# Fitting an antibody to the aromatic face of a CSD protein

How do you cover a patch of exposed aromatic rings when its rim carries both positive and negative charges? That is the problem this CSD domain-containing protein poses for an antibody Fv.

Target: MSERVTGTVKWFNDQKGFGFITPSDGGEDLFVHQSSIRSEGFRSLGDGESVEFQIESDADGRSKAVDVTGPNEAPVGLGLGSRSNSG

Starting Fv: VH: EVQLLESGGGLVQPGGSLRLSCAASGFTFSSVGMSWVRQAPGKGLEWVSAIDNIDDDTYYADSVKGRFTISRDNSKNTLYLQMNSLRAEDTAVYYCAKDFEEMFTIDFWGQGTLVTVSS VL: DIQMTQSPSSLSASVGDRVTITCRASQSVGHYLNWYQQKPGKAPKLLIYAADILQSGVPSRFSGSGSGTDFTLTISSLQPEDFATYYCQQTDDYPWTFGQGTKVEIK

This is the structural model for those sequences.
């Protein structure tokens, strides 16, 4: 649980409260729930955002991302460009 | 081990009522959404109804709205479907289905129970 | 309601063939598209969720792609156990609707 890996947000949906992260090592995409995002405000991720996280496995052998932060354990939501803005 | 066991199907006349039950085990029942999906003989899948795990909000296909009521009893780990004013087109195998926790994806299906609506 | 249209409705194929099944939504469903396999007399089984995520225990010859309105299920090298009916389902908005199914038969 202490080893952190890096990855890139594949997509995240604020209304549904979940998304997926692609690990940097090319492993399988990992589920991420909004409750596992470490943020100073609204728990969300932007498509393509660089993240760090820990991997947990459930009893069925499925892996998910937990304790998700920005690079170097920065809280999510501090970076610019996490969301697509058309304006 | 996840198990979903439907019961309560049978033969009923048009206009009649049936109550389906689904006994669930192997997961935290109250933490996931549940659905009913049906399949008429030789036909495809049709989503019928869902109940969420947050406020027990319920959702229905237009074809059953006002006639069917989904409910759950978390103390008994049981999902129900009350079917009233049954029609011949409601004839189908009815599957109990569980969602991933908050993901709106059916990851387990029961074996189904047959409902036949015929004079 | 969001209509889901699968193509083709049926196909015949040989073991080892690459099989492609498409699913089109009447409006965007984002990534909220699941694929199921159903064999005669059995309950459906989840294969792919969130458009392209493989369910645990499903062979890697199955893959999904697409987002928005156009989705594809691919079986890279068809095996004898893959002869079944395949369904797509959107879960973006209620009612959660299925495609009409694609029957894959042995040639």
């Amino acid at each position: 649980m202490s080893e952190r890996v890096t990855g890139t947000v594949k997509w995240f949906n604020d209304q549904k409260g979940f998304g997926f992260i692609t690990p940097s090592d090319g492993g399988e995409d990992l589920f991420v729930h909004q409750s596992s995002i470490r943020s100073e405000g609204f728990r969300s991720l932007g498509d393509g955002e660089s993240v760090e996280f820990q991997i947990e496995s459930d009893a069925d052998g499925r892996s998910k991302a937990v304790d998700v932060t920005g690079p170097n354990e920065a809280p999510v939501g501090l970076g610019l460009g996490s969301r697509s803005n058309s304006g | 081990e996840v198990q979903l066991l439907e019961s309560g199907g049978g033969l009923v006349q048009p206009g009649g009522s049936l109550r389906l039950s689904c006994a669930a085990s192997g997961f935290t029942f109250s933490s996931v959404g549940m659905s009913w999906v049906r399949q008429a003989p030789g036909k495809g899948l049709e989503w019928v109804s869902a109940i969420d795990n947050i406020d027990d909000d319920t959702y229905y296909a237009d074809s059953v709205k006002g006639r069917f009521t989904i409910s759950r009893d978390n103390s008994k780990n049981t999902l129900y479907l009350q079917m009233n004013s049954l029609r011949a087109e409601d004839t189908a195998v009815y599957y109990c289905a569980k969602d991933f926790e908050e993901m709106f994806t059916i990851d387990f299906w029961g074996q189904g129970t047959l409902v036949t609506v015929s004079s | 309601d969001i209509q889901m249209t699968q193509s083709p409705s049926s196909l015949s194929a040989s073991v080892g063939d690459r099989v492609t099944i498409t699913c089109r939504a009447s409006q965007s469903v984002g990534h909220y598209l699941n694929w199921y396999q159903q064999k005669p007399g059995k309950a459906p089984k989840l294969l792919i969720y969130a458009a392209d995520i493989l369910q645990s225990g499903v062979p890697s010859r199955f893959s999904g792609s697409g987002s928005g309105t156009d989705f594809t299920l691919t079986i890279s090298s068809l095996q004898p156990e893959d002869f079944a009916t395949y369904y797509c389902q959107q879960t973006d908005d209620y009612p959660w609707t299925f495609g009409q199914g694609t029957k894959v038969e042995i040639k």

The target's strands supply the rings W11, F18, F20, F31 and H33, along with K10, N13 and R62. Its loops add K16, D29 and D60. Antibody residues are marked HC (heavy chain) or LC (light chain) and numbered sequentially along each chain; unmarked residues are the target's. Every structure and binding outcome here is a computer prediction rather than a measurement.

## HC F104->L and LC D52->Y

Problem: Is this design predicted to bind worse than the starting Fv, the current lead?

Solution: Yes, it is worse. In the lead, HC F104 in CDR-H3 rests against K16 and F18, while LC D52 in CDR-L2 forms a salt bridge with K10. The variant has no reliable pose, and either swap could be responsible.

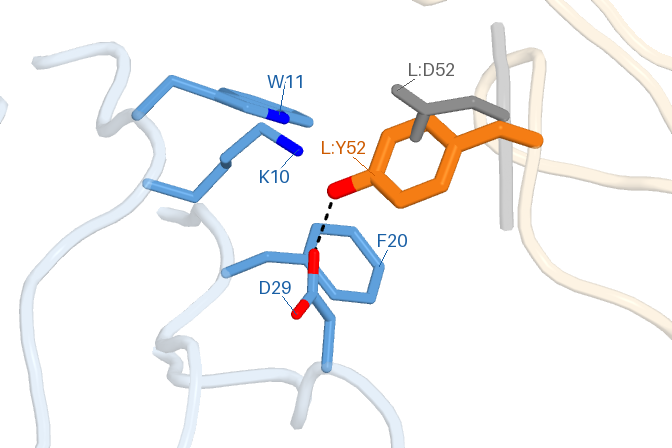
LC D52->Y near K10, W11, F20 and D29, with the old side chain gray, the new one orange and target residues blue. Dashes in these pictures mark polar contacts in a single prediction; the description keeps to bonds found in a majority of the models.

## LC D52->L

Problem: What does this swap do to predicted affinity?

Solution: It lowers it, and the pose becomes uncertain. Leucine removes a negative charge near D29 but cannot pair with K10, suggesting that the salt bridge outweighs the repulsion.

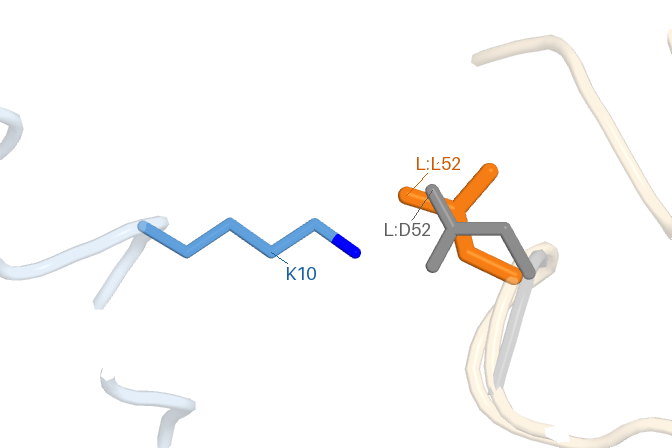
LC D52->L beside K10, overlaid on the earlier pose.

## LC H31->M and LC A50->Y

Problem: Does this design outperform the current lead in predicted binding?

Solution: No, it underperforms badly, with no dependable pose. The lead sets LC H31 in CDR-L1 against W11, and LC A50 in CDR-L2 against F20. Losing the first ring or crowding the second contact could each hurt.

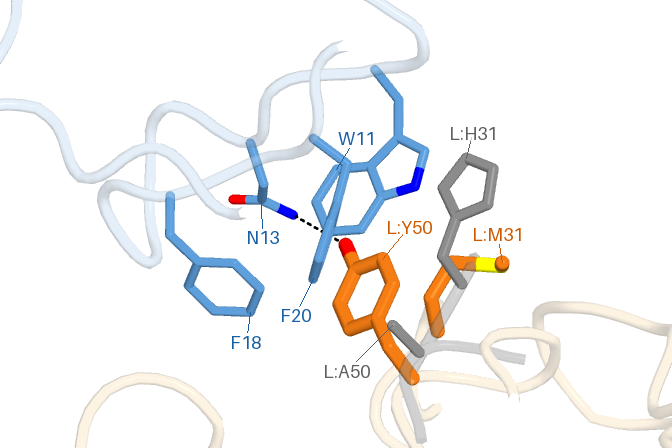
LC A50->Y and LC H31->M among W11, N13, F18 and F20.

## LC Y32->P and LC D52->H

Problem: Is this design likely to gain or lose affinity?

Solution: It is likely to lose it, and the model cannot place it reliably. LC Y32 in CDR-L1 contacts W11, N13, K16 and F18, hydrogen-bonding to N13. Proline may distort that loop, but the acid facing K10 is gone too.

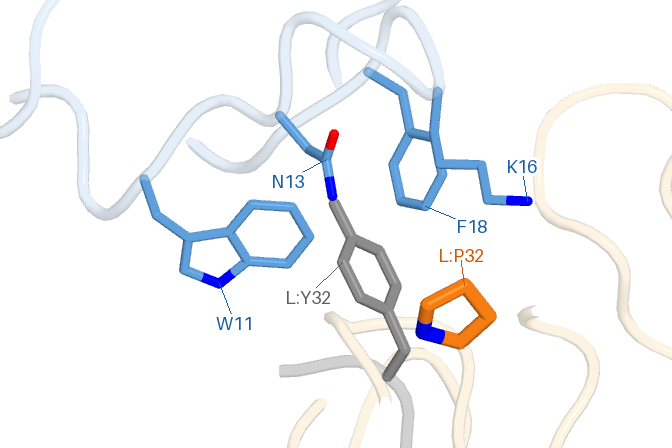
LC Y32->P near W11, N13, K16 and F18.

## LC A50->V and LC D92->E

Problem: Is modelled binding worse than the current lead's?

Solution: No, it is about equivalent, so the lead stays. LC V50 reaches W11 and F18 as well as F20, without evident benefit. LC E92 in CDR-L3 keeps the hydrogen bond to K16, which uses backbone and so can survive a side-chain change.

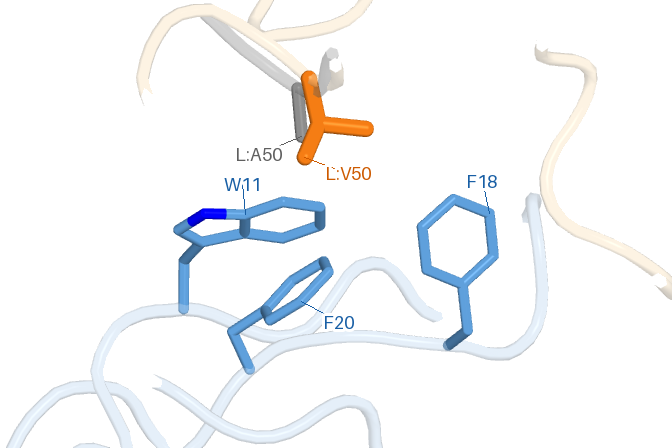
LC A50->V against W11, F18 and F20.

## HC F100->D and LC H31->A

Problem: What happens to computed affinity?

Solution: It falls sharply, leaving no trustworthy pose. Two ring contacts are given up together: HC F100 in CDR-H3 on R62, and LC H31 on W11. Aspartate could in principle pair with arginine, but it lacks a broad face to lie against it.

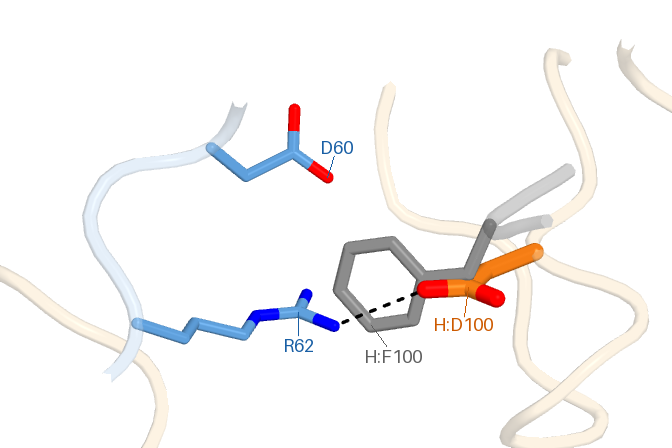
HC F100->D near D60 and R62.

## LC I53->R

Problem: Is this design predicted to outperform the current lead?

Solution: No, it does far worse and finds no clear pose. LC I53 in CDR-L2 lies against F20 and D29. Although arginine might complement D29, it probably covers F20 poorly and brings positive charge near K10.

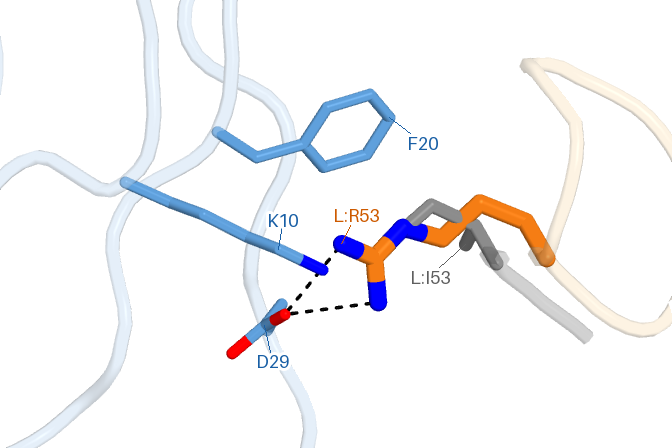
LC I53->R near K10, F20 and D29.

## HC E102->D

Problem: Should we expect a gain or a loss of affinity?

Solution: Likely neither, and the lead is unchanged. The shorter acid in CDR-H3 still touches H33 but loses its hydrogen bond there, so that bond seems dispensable.

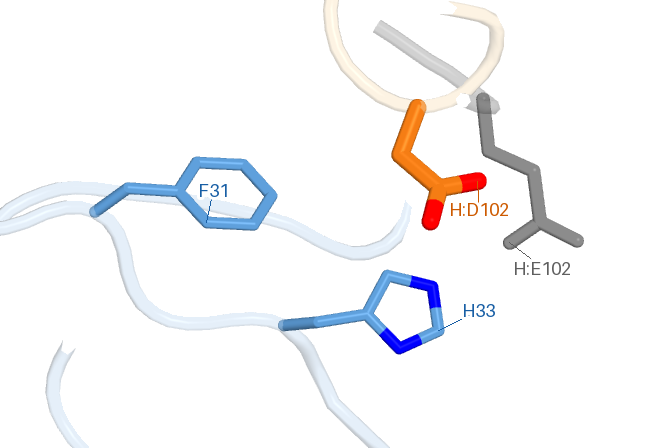
HC E102->D beside F31 and H33.

## HC F100->Y and LC D52->Y

Problem: Does the model make this a worse binder than the current lead?

Solution: Yes, much worse, with an unresolved pose. Tyrosine preserves a ring at the position facing R62, while the second swap removes the K10 salt bridge. Their shares of the loss cannot be separated.

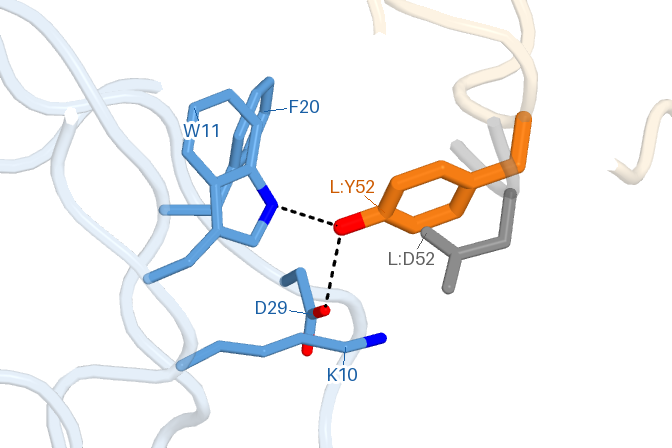
LC D52->Y near K10, W11, F20 and D29.

## HC F104->L and LC D52->E

Problem: How does predicted affinity respond?

Solution: It drops, and no convincing pose emerges. Glutamate keeps the charge that pairs with K10 but extends it, while leucine replaces the ring against K16 and F18. Either change in shape might spoil the fit.

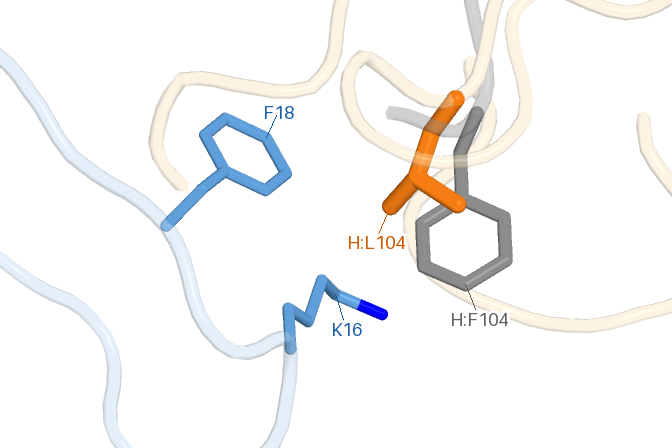
HC F104->L beside K16 and F18.

## LC A50->R

Problem: Does this design beat the current lead in modelled binding?

Solution: No, it falls far short, without a credible pose. Alanine sits against F20, and valine was tolerated. A long, charged side chain is probably too much for this aromatic spot.

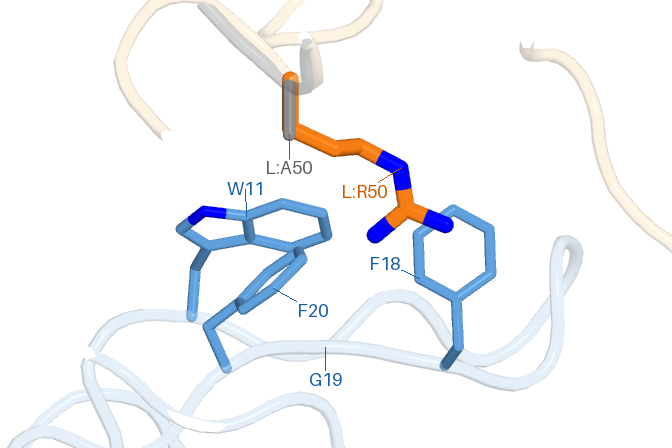
LC A50->R near W11, F18, G19 and F20, overlaid on the earlier pose.

## LC Y32->T

Problem: Is affinity likely to rise or fall?

Solution: A large rise is predicted, making this the current lead. Threonine only grazes K16 and F18, giving up tyrosine's contact with W11 and hydrogen bond to N13. The contacts don't explain the gain; perhaps the bulky ring hinders seating elsewhere.

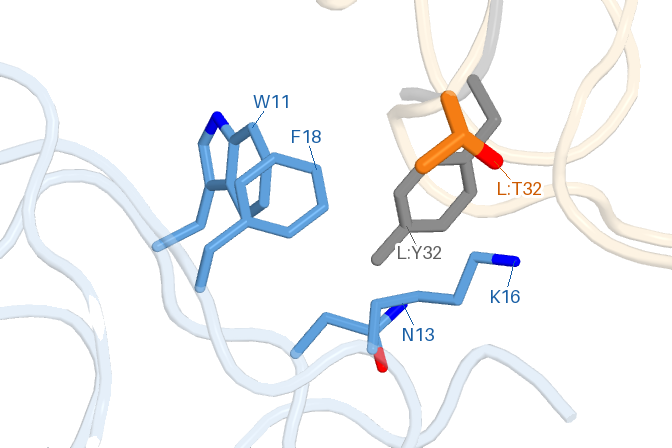
LC Y32->T near W11, N13, K16 and F18.

## LC Y49->N and LC Q55->S

Problem: Is this design predicted to bind worse than the current lead?

Solution: No, it is about equivalent, and neither swap is kept. Framework residue LC 49 now just brushes F20, and LC 55 in CDR-L2 loses its hydrogen bond to R62. Possibly in compensation, LC A50 gains contact with W11 and LC D52 no longer sits close to D29.

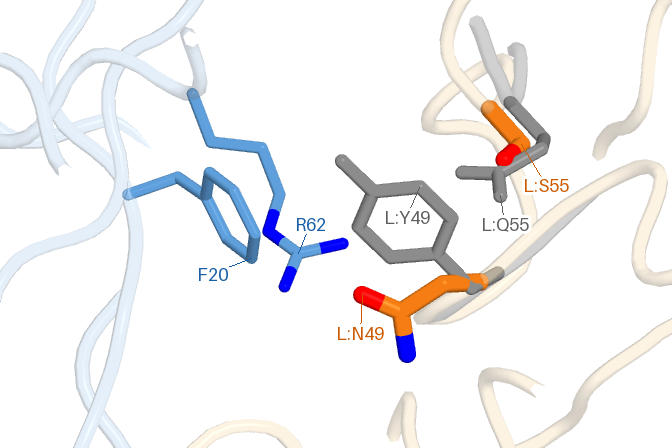
LC Y49->N and LC Q55->S near F20 and R62.

## LC D52->L alongside LC T32

Problem: What does this swap do to the current lead's computed affinity?

Solution: It lowers it greatly, and the pose is again unreliable. Removing this acid alone hurts in both backgrounds, strengthening the case for the K10 salt bridge.

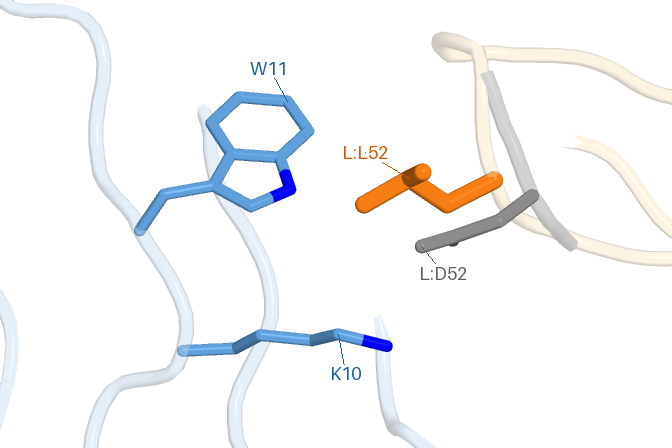
LC D52->L near K10 and W11.

## HC E102->N and HC D107->N

Problem: Does this design outperform the current lead in the model?

Solution: Yes, and both CDR-H3 swaps carry forward. HC N102 loses the hydrogen bond to H33 but touches both F31 and H33. HC N107 trades a salt bridge with R62 and repulsion from D60 for a hydrogen bond to D60. HC F100 also reaches D60, while HC F104 and LC T91 lose contacts with K16. Relieving the repulsion may help, though neither swap is tested alone.

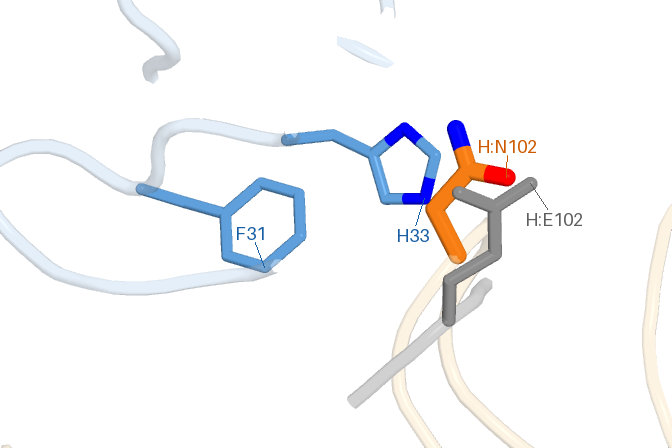
HC E102->N beside F31 and H33.

## HC D99->H and LC T32->L

Problem: Is this design likely to gain or lose affinity?

Solution: It is likely to gain, and becomes the current lead. LC L32 rests against K16 and F18, where threonine only skimmed F18, and HC F104 regains K16. HC H99 in CDR-H3 makes no lasting contact but replaces an acid that grazed D60. Better nonpolar packing, less repulsion or both could explain it.

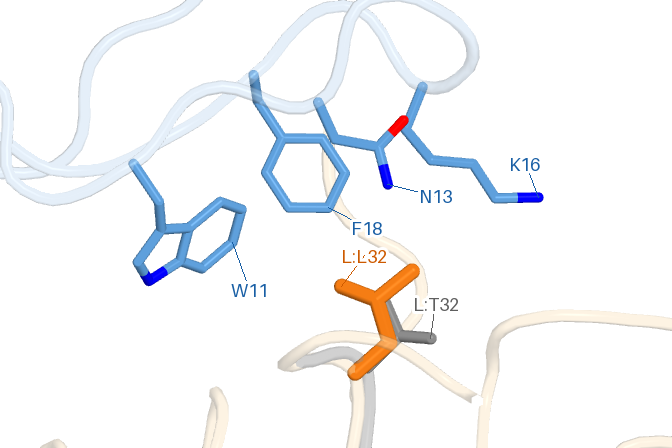
LC T32->L near W11, N13, K16 and F18.

## What this target wants

The best design carries HC D99->H, HC E102->N, HC D107->N and LC Y32->L. It has a confidently modelled interface and is predicted to bind far better than the start.

Final Fv: VH: EVQLLESGGGLVQPGGSLRLSCAASGFTFSSVGMSWVRQAPGKGLEWVSAIDNIDDDTYYADSVKGRFTISRDNSKNTLYLQMNSLRAEDTAVYYCAKHFENMFTINFWGQGTLVTVSS VL: DIQMTQSPSSLSASVGDRVTITCRASQSVGHLLNWYQQKPGKAPKLLIYAADILQSGVPSRFSGSGSGTDFTLTISSLQPEDFATYYCQQTDDYPWTFGQGTKVEIK

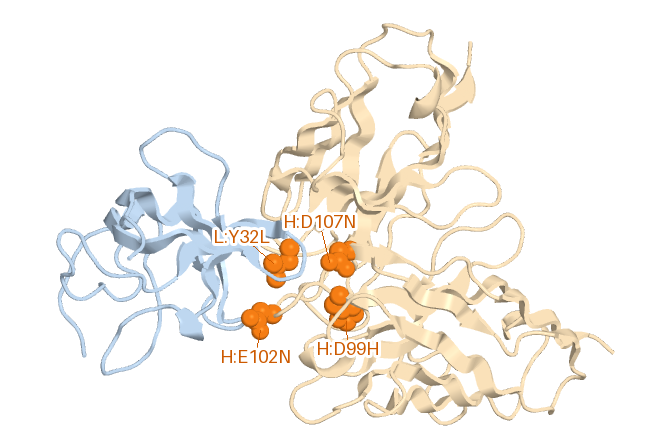
The final complex, with the target pale blue, the antibody pale orange and changed side chains as orange spheres.

The predictions favor nonpolar cover for the aromatic face: a small residue at LC 50, isoleucine at LC 53, and threonine or leucine over tyrosine at LC 32. HC M103, never varied, spans F18, F20 and F31. The best design also keeps rings at HC 100 against R62, HC 104 against K16 and LC 31 against W11, though these were changed only in paired swaps.

At the rim, the predictions favor aspartate at LC 52 for K10 and, as a pair, neutral amides at HC 102 and HC 107. Near D60, HC K98 supplies a salt bridge and fewer acids appear preferable. The clearest things to avoid are losing the acid at LC 52 and placing arginine at LC 50 or LC 53.